Nanobody Design Against a Bacterial DUF192 Protein

The target is a bacterial DUF192 domain-containing protein, or possibly one domain of it.

Target sequence: MKIRTHLKSGMKLVDMKLCGTSLQVEVASTPAEKQKGLMFRQALPENQGMLFRFNKPQQVSFWMDNTAIPLDVGFFTGDGKLREVHSLKPFDLNSVSSKRKDIQYALEVNRGWFKHHCQ

Starting nanobody: QVQLQESGGGLVQAGGSLRLSCVASGRTYSVYNIVWFRQAPGKERKFVAAIQGANTYYAESVKGRFTISRDNAKNTVHLQMNSLKPEDTAVYYCHSSDDYGTDQYWGKGTQVTVSS

The two are predicted to dock like this:
């Protein structure tokens, strides 16, 4: 993971590489940043996403309150390995939880991104 | 404290129309971001339509039949429901939150019943 930091809208912006493809991600680390996520956004550029950082291995849950963008979420262990990919329906209030209890990162991207780039 | 109040529900024949309203009250509340959900008995709440600023969004099942709109002067959001079907029968709730999604507000709901 290559990191280049930009300050935009109070969130850290980084470059990363996943599945041979370059991404530019906003990083959500604080509880407030993670709670807001991609709420109220109209669109997400093709190779942009949001990387959620958790301070210890845990089971994680995601919902789509106020979130209009069709998304997929990838769950990673602390070693940076992708373990799970899930679909998230716009405005769906039902949480999608990781099956694993050792997740330390999550990446939200446009629906279909993982299938297109990681298969 | 913010309160949301739905109105305009009722009994209507299939093919008919209803207009729902969501009125916000409270000194600082805005109807800038409002989402309509519906819940049939024994089912989970399902997304229907949303208005977020100038943008509108619809569940696939209601596109072309339902229209969401805002009247800022009356601090009200409307859901115009046309070509109603029996499967639209549910309690309809309006929902809002603050800009960070931390404070959640729900109305008490308004019943819509569509007879065949």
């Amino acid at each position: 993971m290559k990191i280049r930091t930009h300050l935009k809208s109070g969130m850290k912006l980084v470059d990363m590489k996943l599945c041979g493809t370059s991404l530019q991600v906003e990083v959500a680390s604080t509880p407030a940043e993670k709670q807001k996520g991609l709420m109220f956004r109209q669109a997400l550029p093709e190779n942009q996403g949001m990387l959620f950082r958790f301070n210890k291995p845990q089971q994680v849950s995601f919902w789509m309150d106020n979130t209009a963008i069709p998304l997929d979420v990838g769950f990673f262990t602390g070693d940076g390995k992708l373990r799970e990919v899930h679909s998230l329906k716009p405005f769906d209030l039902n949480s999608v939880s990781s099956k694993r209890k050792d997740i330390q990162y999550a990446l939200e991207v446009n629906r279909g991104w993982f299938k297109h780039h990681c298969q | 404290q913010v309160q949301l109040q739905e109105s305009g529900g009722g009994l209507v024949q299939a093919g008919g129309s209803l207009r729902l309203s969501c009125v916000a009250s409270g000194r600082t509340y805005s109807v800038y971001n409002i989402v309509w959900f519906r819940q049939a008995p024994g089912k989970e709440r399902k997304f229907v339509a949303a208005i977020q600023g100038a943008n509108t969004y619809y569940a696939e099942s209601v596109k072309g039949r339902f229209t969401i709109s805002r009247d800022n002067a009356k601090n009200t959001v409307h859901l115009q429901m046309n070509s109603l079907k029996p499967e639209d029968t549910a309690v309809y709730y309006c929902h809002s939150s603050d800009d960070y999604g931390t404070d959640q507000y729900w109305g008490k709901g308004t019943q819509v019943t569509v007879s065949s």

The target's site combines helical residues A32, Q35 and K36 with loop residues M39, F40, R41, Q42, D65, N66, A68, P90, F91, L93 and N94. Each chain is numbered sequentially, without an antibody numbering scheme. Nothing here rests on binding measurements: all structures and effects are predictions. Each variant is made from the running best, initially the starting nanobody, and compared with it. Residues belong to the nanobody unless marked as the target's.

Q: What does N33V/H95R/D98W do?

A: It is predicted to destabilize the complex greatly, and no reliable pose emerges. In the starting design, N33 in CDR1 rests against target F40, while in CDR3 H95 hydrogen-bonds to target D65 and D98 grazes target F40. The larger arginine and tryptophan may crowd this area.

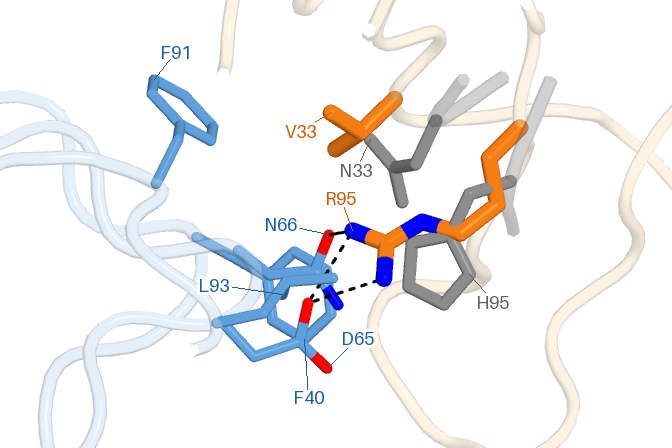
H95R and N33V near target F40 and D65, with old side chains gray, new ones orange and target residues blue. These views use one predicted model apiece and draw its polar contacts as dashes; the text goes by what most predictions agree on, which may be fewer bonds.

Q: How does S97H/D99N/G101S fare in CDR3?

A: Predicted binding diminishes sharply, leaving the pose uncertain. S97 ordinarily hydrogen-bonds to target N66, and the backbones of D99 and G101 bond to target K36 and Q35. Enlarging serine or giving glycine a side chain may disturb the loop shape these bonds need.

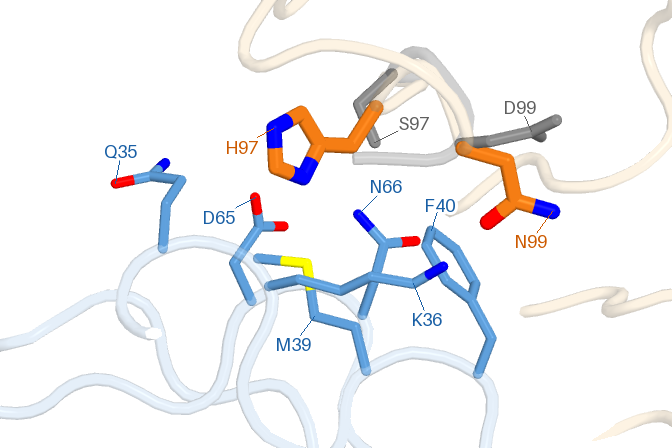
S97H and D99N with target Q35, K36 and N66.

Q: What follows from S30G/V31I/Q104H?

A: Predicted binding is essentially unchanged, and the starting design stays. The CDR1 positions make no lasting contact before or after. In CDR3, position 104 trades a hydrogen bond to target D65 for contact with target W63. H95 also loses its bond to target D65 but meets target L93, while S97 gains a bond to target D65 and the Y100 backbone one to target Q35. These gains may offset the losses.

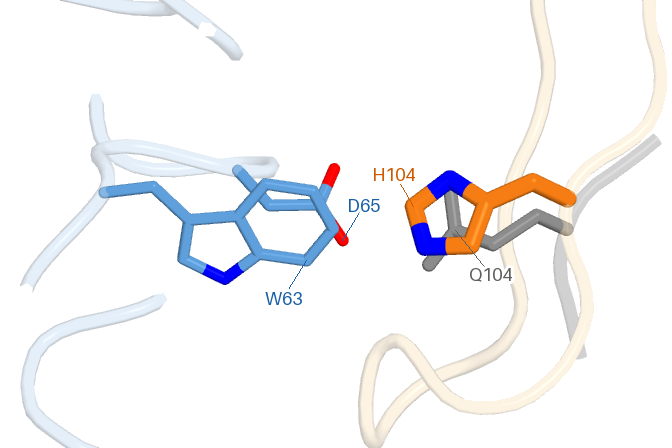
Q104H beside target W63 and D65.

Q: What is the effect of N33L/V35I/N55D?

A: The complex is predicted to be far less stable, with no dependable placement. Originally N33 meets target F40, V35 meets target F91, and N55 in CDR2 meets target Q42. Leucine and isoleucine suit aromatic neighbors chemically, so their shape, or the new charge at 55, may be the difficulty.

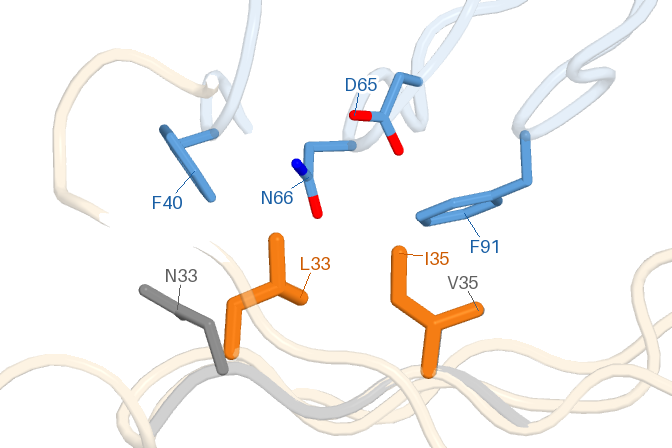
N33L and V35I near target F40 and F91, overlaid on the earlier pose.

Q: How does N55Y/Y57L/G101A compare?

A: It is predicted to diminish binding severely, and its contacts cannot be resolved. The replacements remove the CDR2 ring that lies against target A68 and F91, add bulk beside target Q42, and restrict the backbone that bonds to target Q35. Any of these could be responsible.

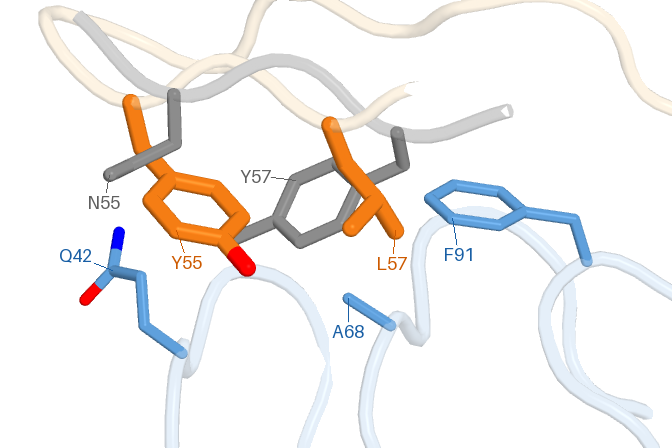
Y57L and N55Y with target Q42, A68 and F91.

Q: What happens with Y57P/H95A/Y100L?

A: A large destabilization is predicted, without a trustworthy pose. Y57 no longer offers its ring to target A68 and F91, nor Y100 in CDR3 to target K36, and alanine cannot reproduce H95's bond to target D65. Proline may also distort the backbone.

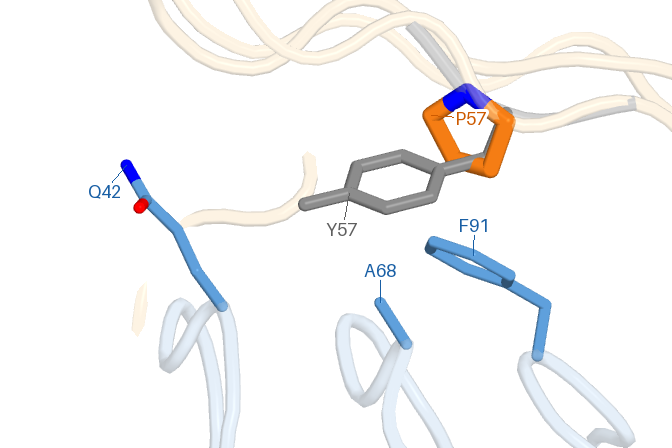
Y57P near target A68 and F91, overlaid on the earlier pose.

Q: What does Q52L/N55Q/Y57L do in CDR2?

A: Binding is predicted to fall steeply, and the nanobody finds no clear placement. Q52 normally touches target F40 and F91 while hydrogen-bonding to the target N66 backbone, a bond leucine's side chain cannot make. The variant also loses the Y57 ring and lengthens the residue facing target Q42.

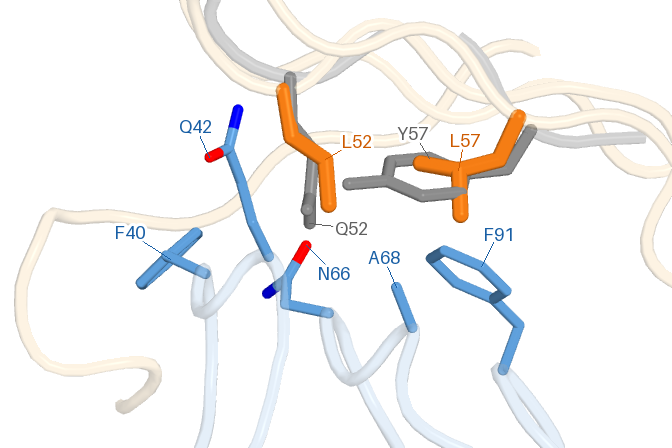
Q52L and Y57L with target F40, N66, A68 and F91.

Q: How does G101W/T102K/Q104K perform?

A: It is predicted to destabilize the complex heavily, with the pose unresolved. Beforehand, G101 bonds to target Q35, T102 brushes that residue, and Q104 bonds to target D65. Tryptophan may not fit the glycine's place, and the added positive charge may be unwelcome near target K36.

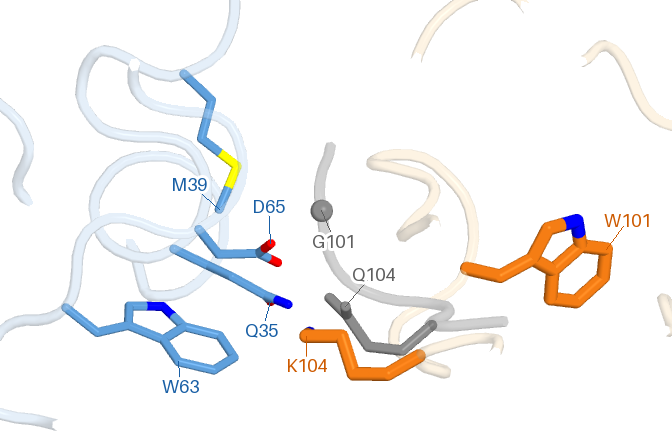
Q104K and G101W with target Q35, W63 and D65.

Q: What results from Q52H/Y57F/S97P?

A: Predicted binding is greatly diminished. H52 still touches target F40 and F91 and bonds to target N66, and F57 keeps the tyrosine's partners. P97, however, only leans against target F40 and N66, without serine's hydrogen bond. The pose shifts and Q104 loses its bond to target D65, suggesting that similar contacts need not mean a similar fit.

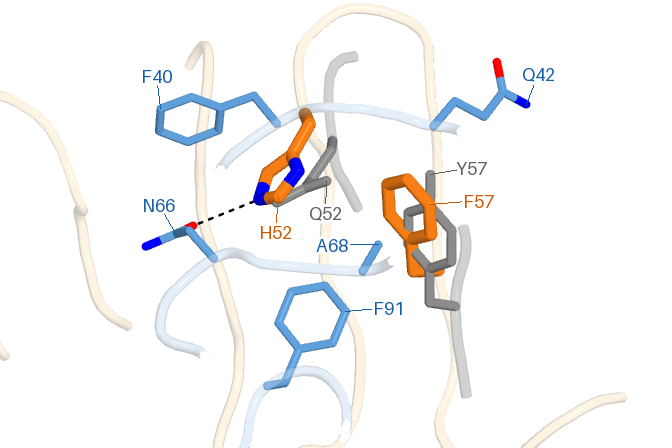
Q52H and Y57F with target F40, N66, A68 and F91.

Q: What about V31I/Y100Q/T102Q?

A: This variant is predicted to boost binding and becomes the running best. Q100 hydrogen-bonds to target K36, which tyrosine only rested against. Where threonine skimmed target Q35, Q102 lies against target A32 and Q35 and bonds to the A32 backbone. I31 stays out of contact. Glutamine's reach and amide group plausibly suit this helix, though neither replacement is tested alone.

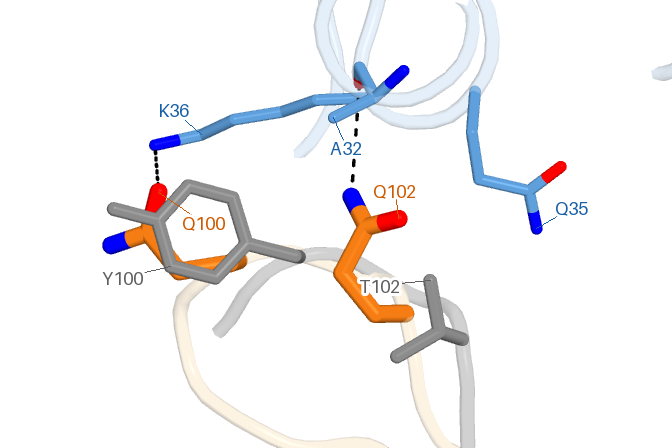
Y100Q and T102Q beside target A32, Q35 and K36.

Q: How does N33E/D98T/Q100N fare?

A: The complex is predicted to be strongly destabilized, and no credible pose remains. Asparagine may be too short to keep Q100's bond to target K36. The variant also puts a charge against target F40 at position 33 and removes one at 98, which scarcely touches that ring.

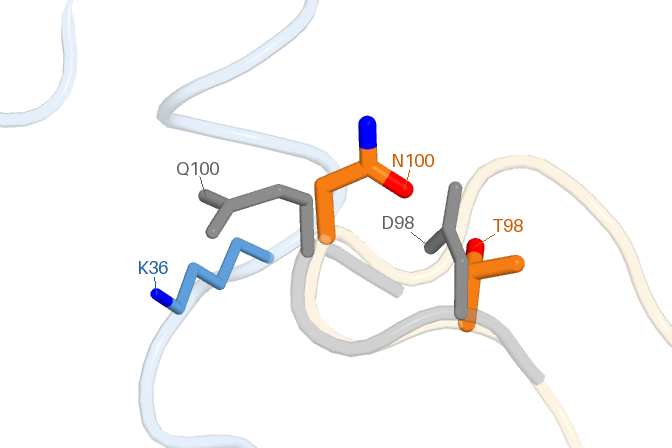
Q100N and D98T, with target K36 drawn.

Q: What is the effect of H95R/S97Q/Q102L?

A: It is predicted to diminish binding drastically, with placement uncertain. Longer side chains replace those bonded to target D65 and N66 and may not fit. Leucine also lacks the amide with which Q102 bonds to the target A32 backbone.

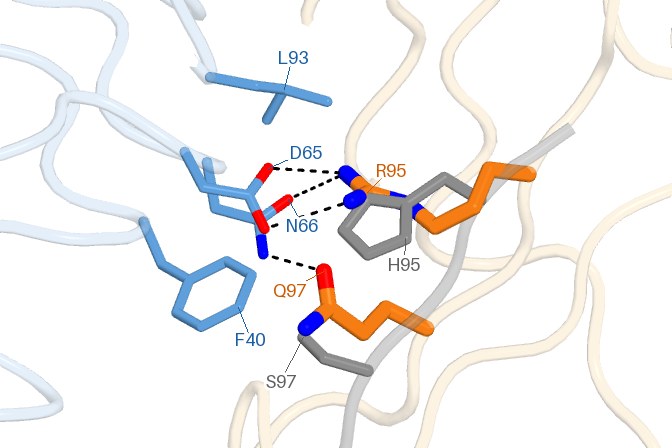
H95R and S97Q with target F40, D65 and N66.

Q: What follows from Q100R/G101W/Q102K?

A: A major loss of stability is predicted. R100 loses the bond to target K36, while W101 and K102 merely brush target Q35, their predecessors' bonds to the helix gone. Q104 also lets go of target D65. A new D99 salt bridge with target K36 and an S97 bond to target D65 apparently cannot compensate.

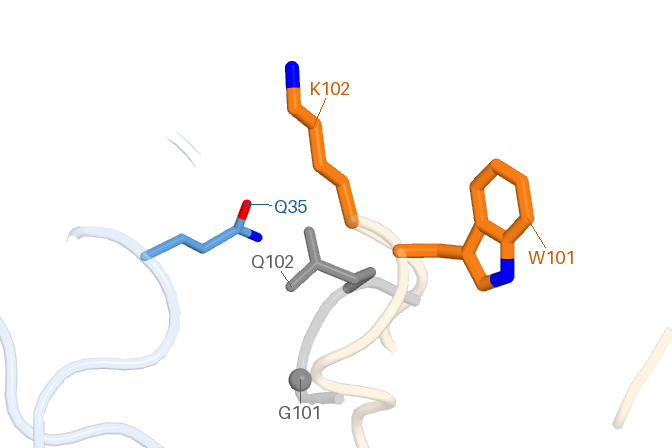
Q102K and G101W near target Q35, with the earlier nanobody overlaid on the new pose.

Q: What does S30D/Y32N/D103E do?

A: It is predicted to stabilize the complex and becomes the running best. None of these CDR1 and CDR3 positions holds a lasting target contact before or after, and Q104 loses its bond to target D65. The contacts do not explain the gain.

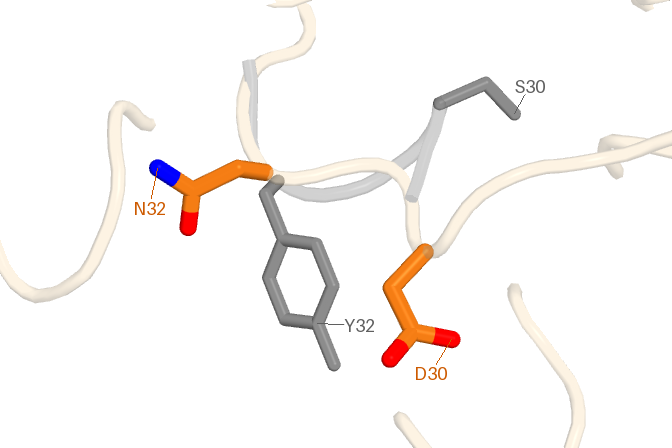
S30D and Y32N, with no target residue close enough to draw.

Q: How does S97D/G101R/Q104Y compare?

A: Predicted binding diminishes greatly. The nanobody adopts a different pose, in which D97 touches target K89 and forms a salt bridge with target R111. Y104, whose predecessor skimmed target Q35, D65 and N66, also meets target R111. The bonds from position 97 to target N66 and from 101 to target Q35 are gone, and the new contacts appear a poor substitute.

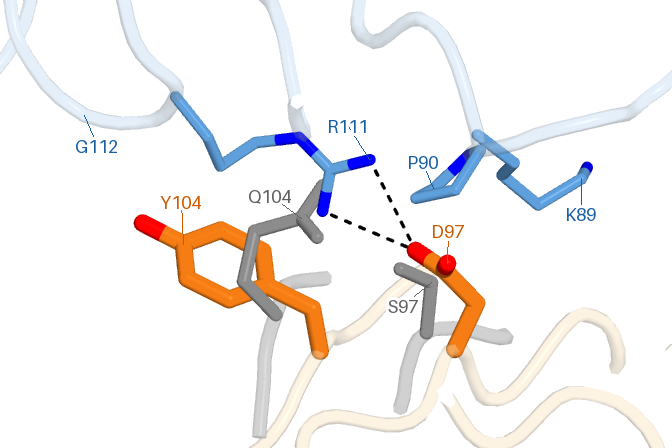
S97D and Q104Y near target K89 and R111, with the earlier nanobody overlaid on the new pose.

Q: What happens with V35L/H95S/Q100G?

A: It is predicted to destabilize the complex markedly, leaving no reliable pose. Leucine adds bulk against target F91, serine shortens the residue bonded to target D65, and glycine removes the side chain bonded to target K36. Their separate effects are unknown.

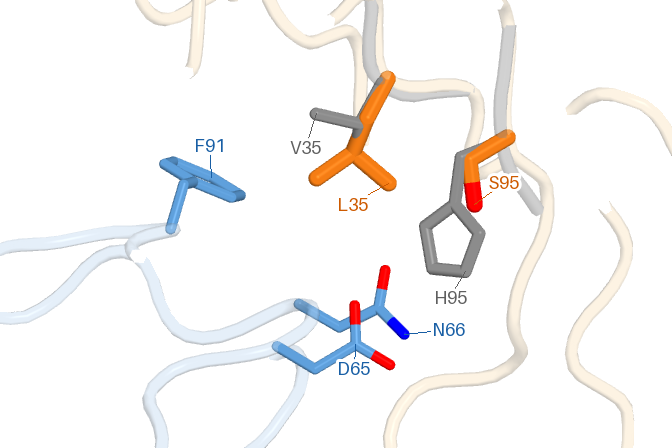
V35L and H95S near target D65 and F91, overlaid on the earlier pose.

Q: What results from Y29S/I34V/Q104S?

A: Binding is predicted to get a boost, and this variant becomes the running best. CDR1 positions 29 and 34 remain out of contact, and S104 gives up glutamine's glancing contacts. Elsewhere, N55 gains a hydrogen bond to target Q42 while H95 releases target D65. A small repositioning may be involved, but the contacts leave the cause unclear.

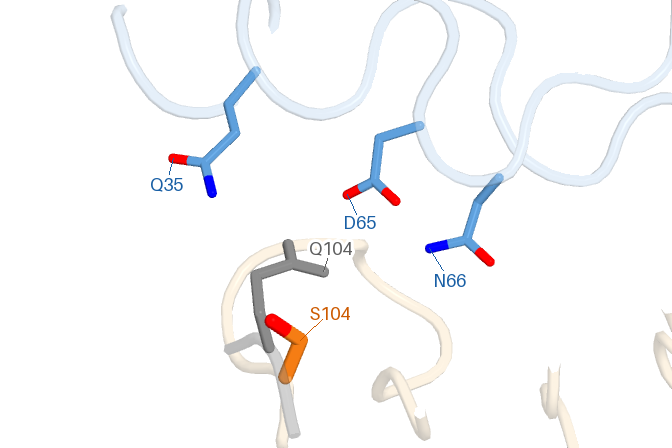
Q104S with target Q35, D65 and N66.

The overall best carries Y29S/S30D/V31I/Y32N/I34V/Y100Q/T102Q/D103E/Q104S. Its interface is modelled with confidence, and it is predicted to bind far better than the starting nanobody.

Final sequence: QVQLQESGGGLVQAGGSLRLSCVASGRTSDINNVVWFRQAPGKERKFVAAIQGANTYYAESVKGRFTISRDNAKNTVHLQMNSLKPEDTAVYYCHSSDDQGQESYWGKGTQVTVSS

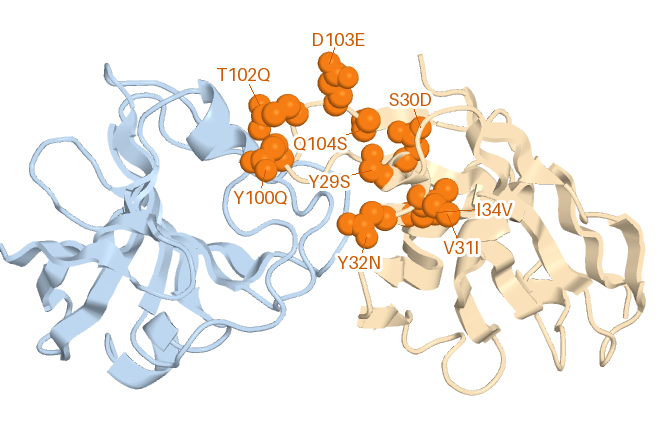
The final complex, with the target pale blue, the nanobody pale orange and the side chains that differ from the start as orange spheres.

The predictions favor a close fit around the target's hydrophobic loop residues. Target F91 is met by V35, F47, A50, Q52 and Y57, target F40 by N33 and Q52, and target L93 by the framework aromatics F37 and W106. Polar side chains complete the interface: Q52 and S97 bond to target N66, N55 to target Q42, and framework E44 to target N94. Along the target helix, the favored arrangement is glutamine at 100 and 102, bonding to target K36 and A32, with glycine between them bonding to target Q35. Hydrogen bonds to target D65 appear dispensable.

The predictions disfavor bulk or positive charge at 100 to 102 in place of that arrangement, and every variant that replaces N33, V35, Q52, N55, Y57, H95, S97 or G101 fares much worse. Because the replacements come in groups, these are cautions rather than proof about any single position. Positions 29 to 32, 34, 103 and 104, which lie clear of the target in the final model, appear the most open to change.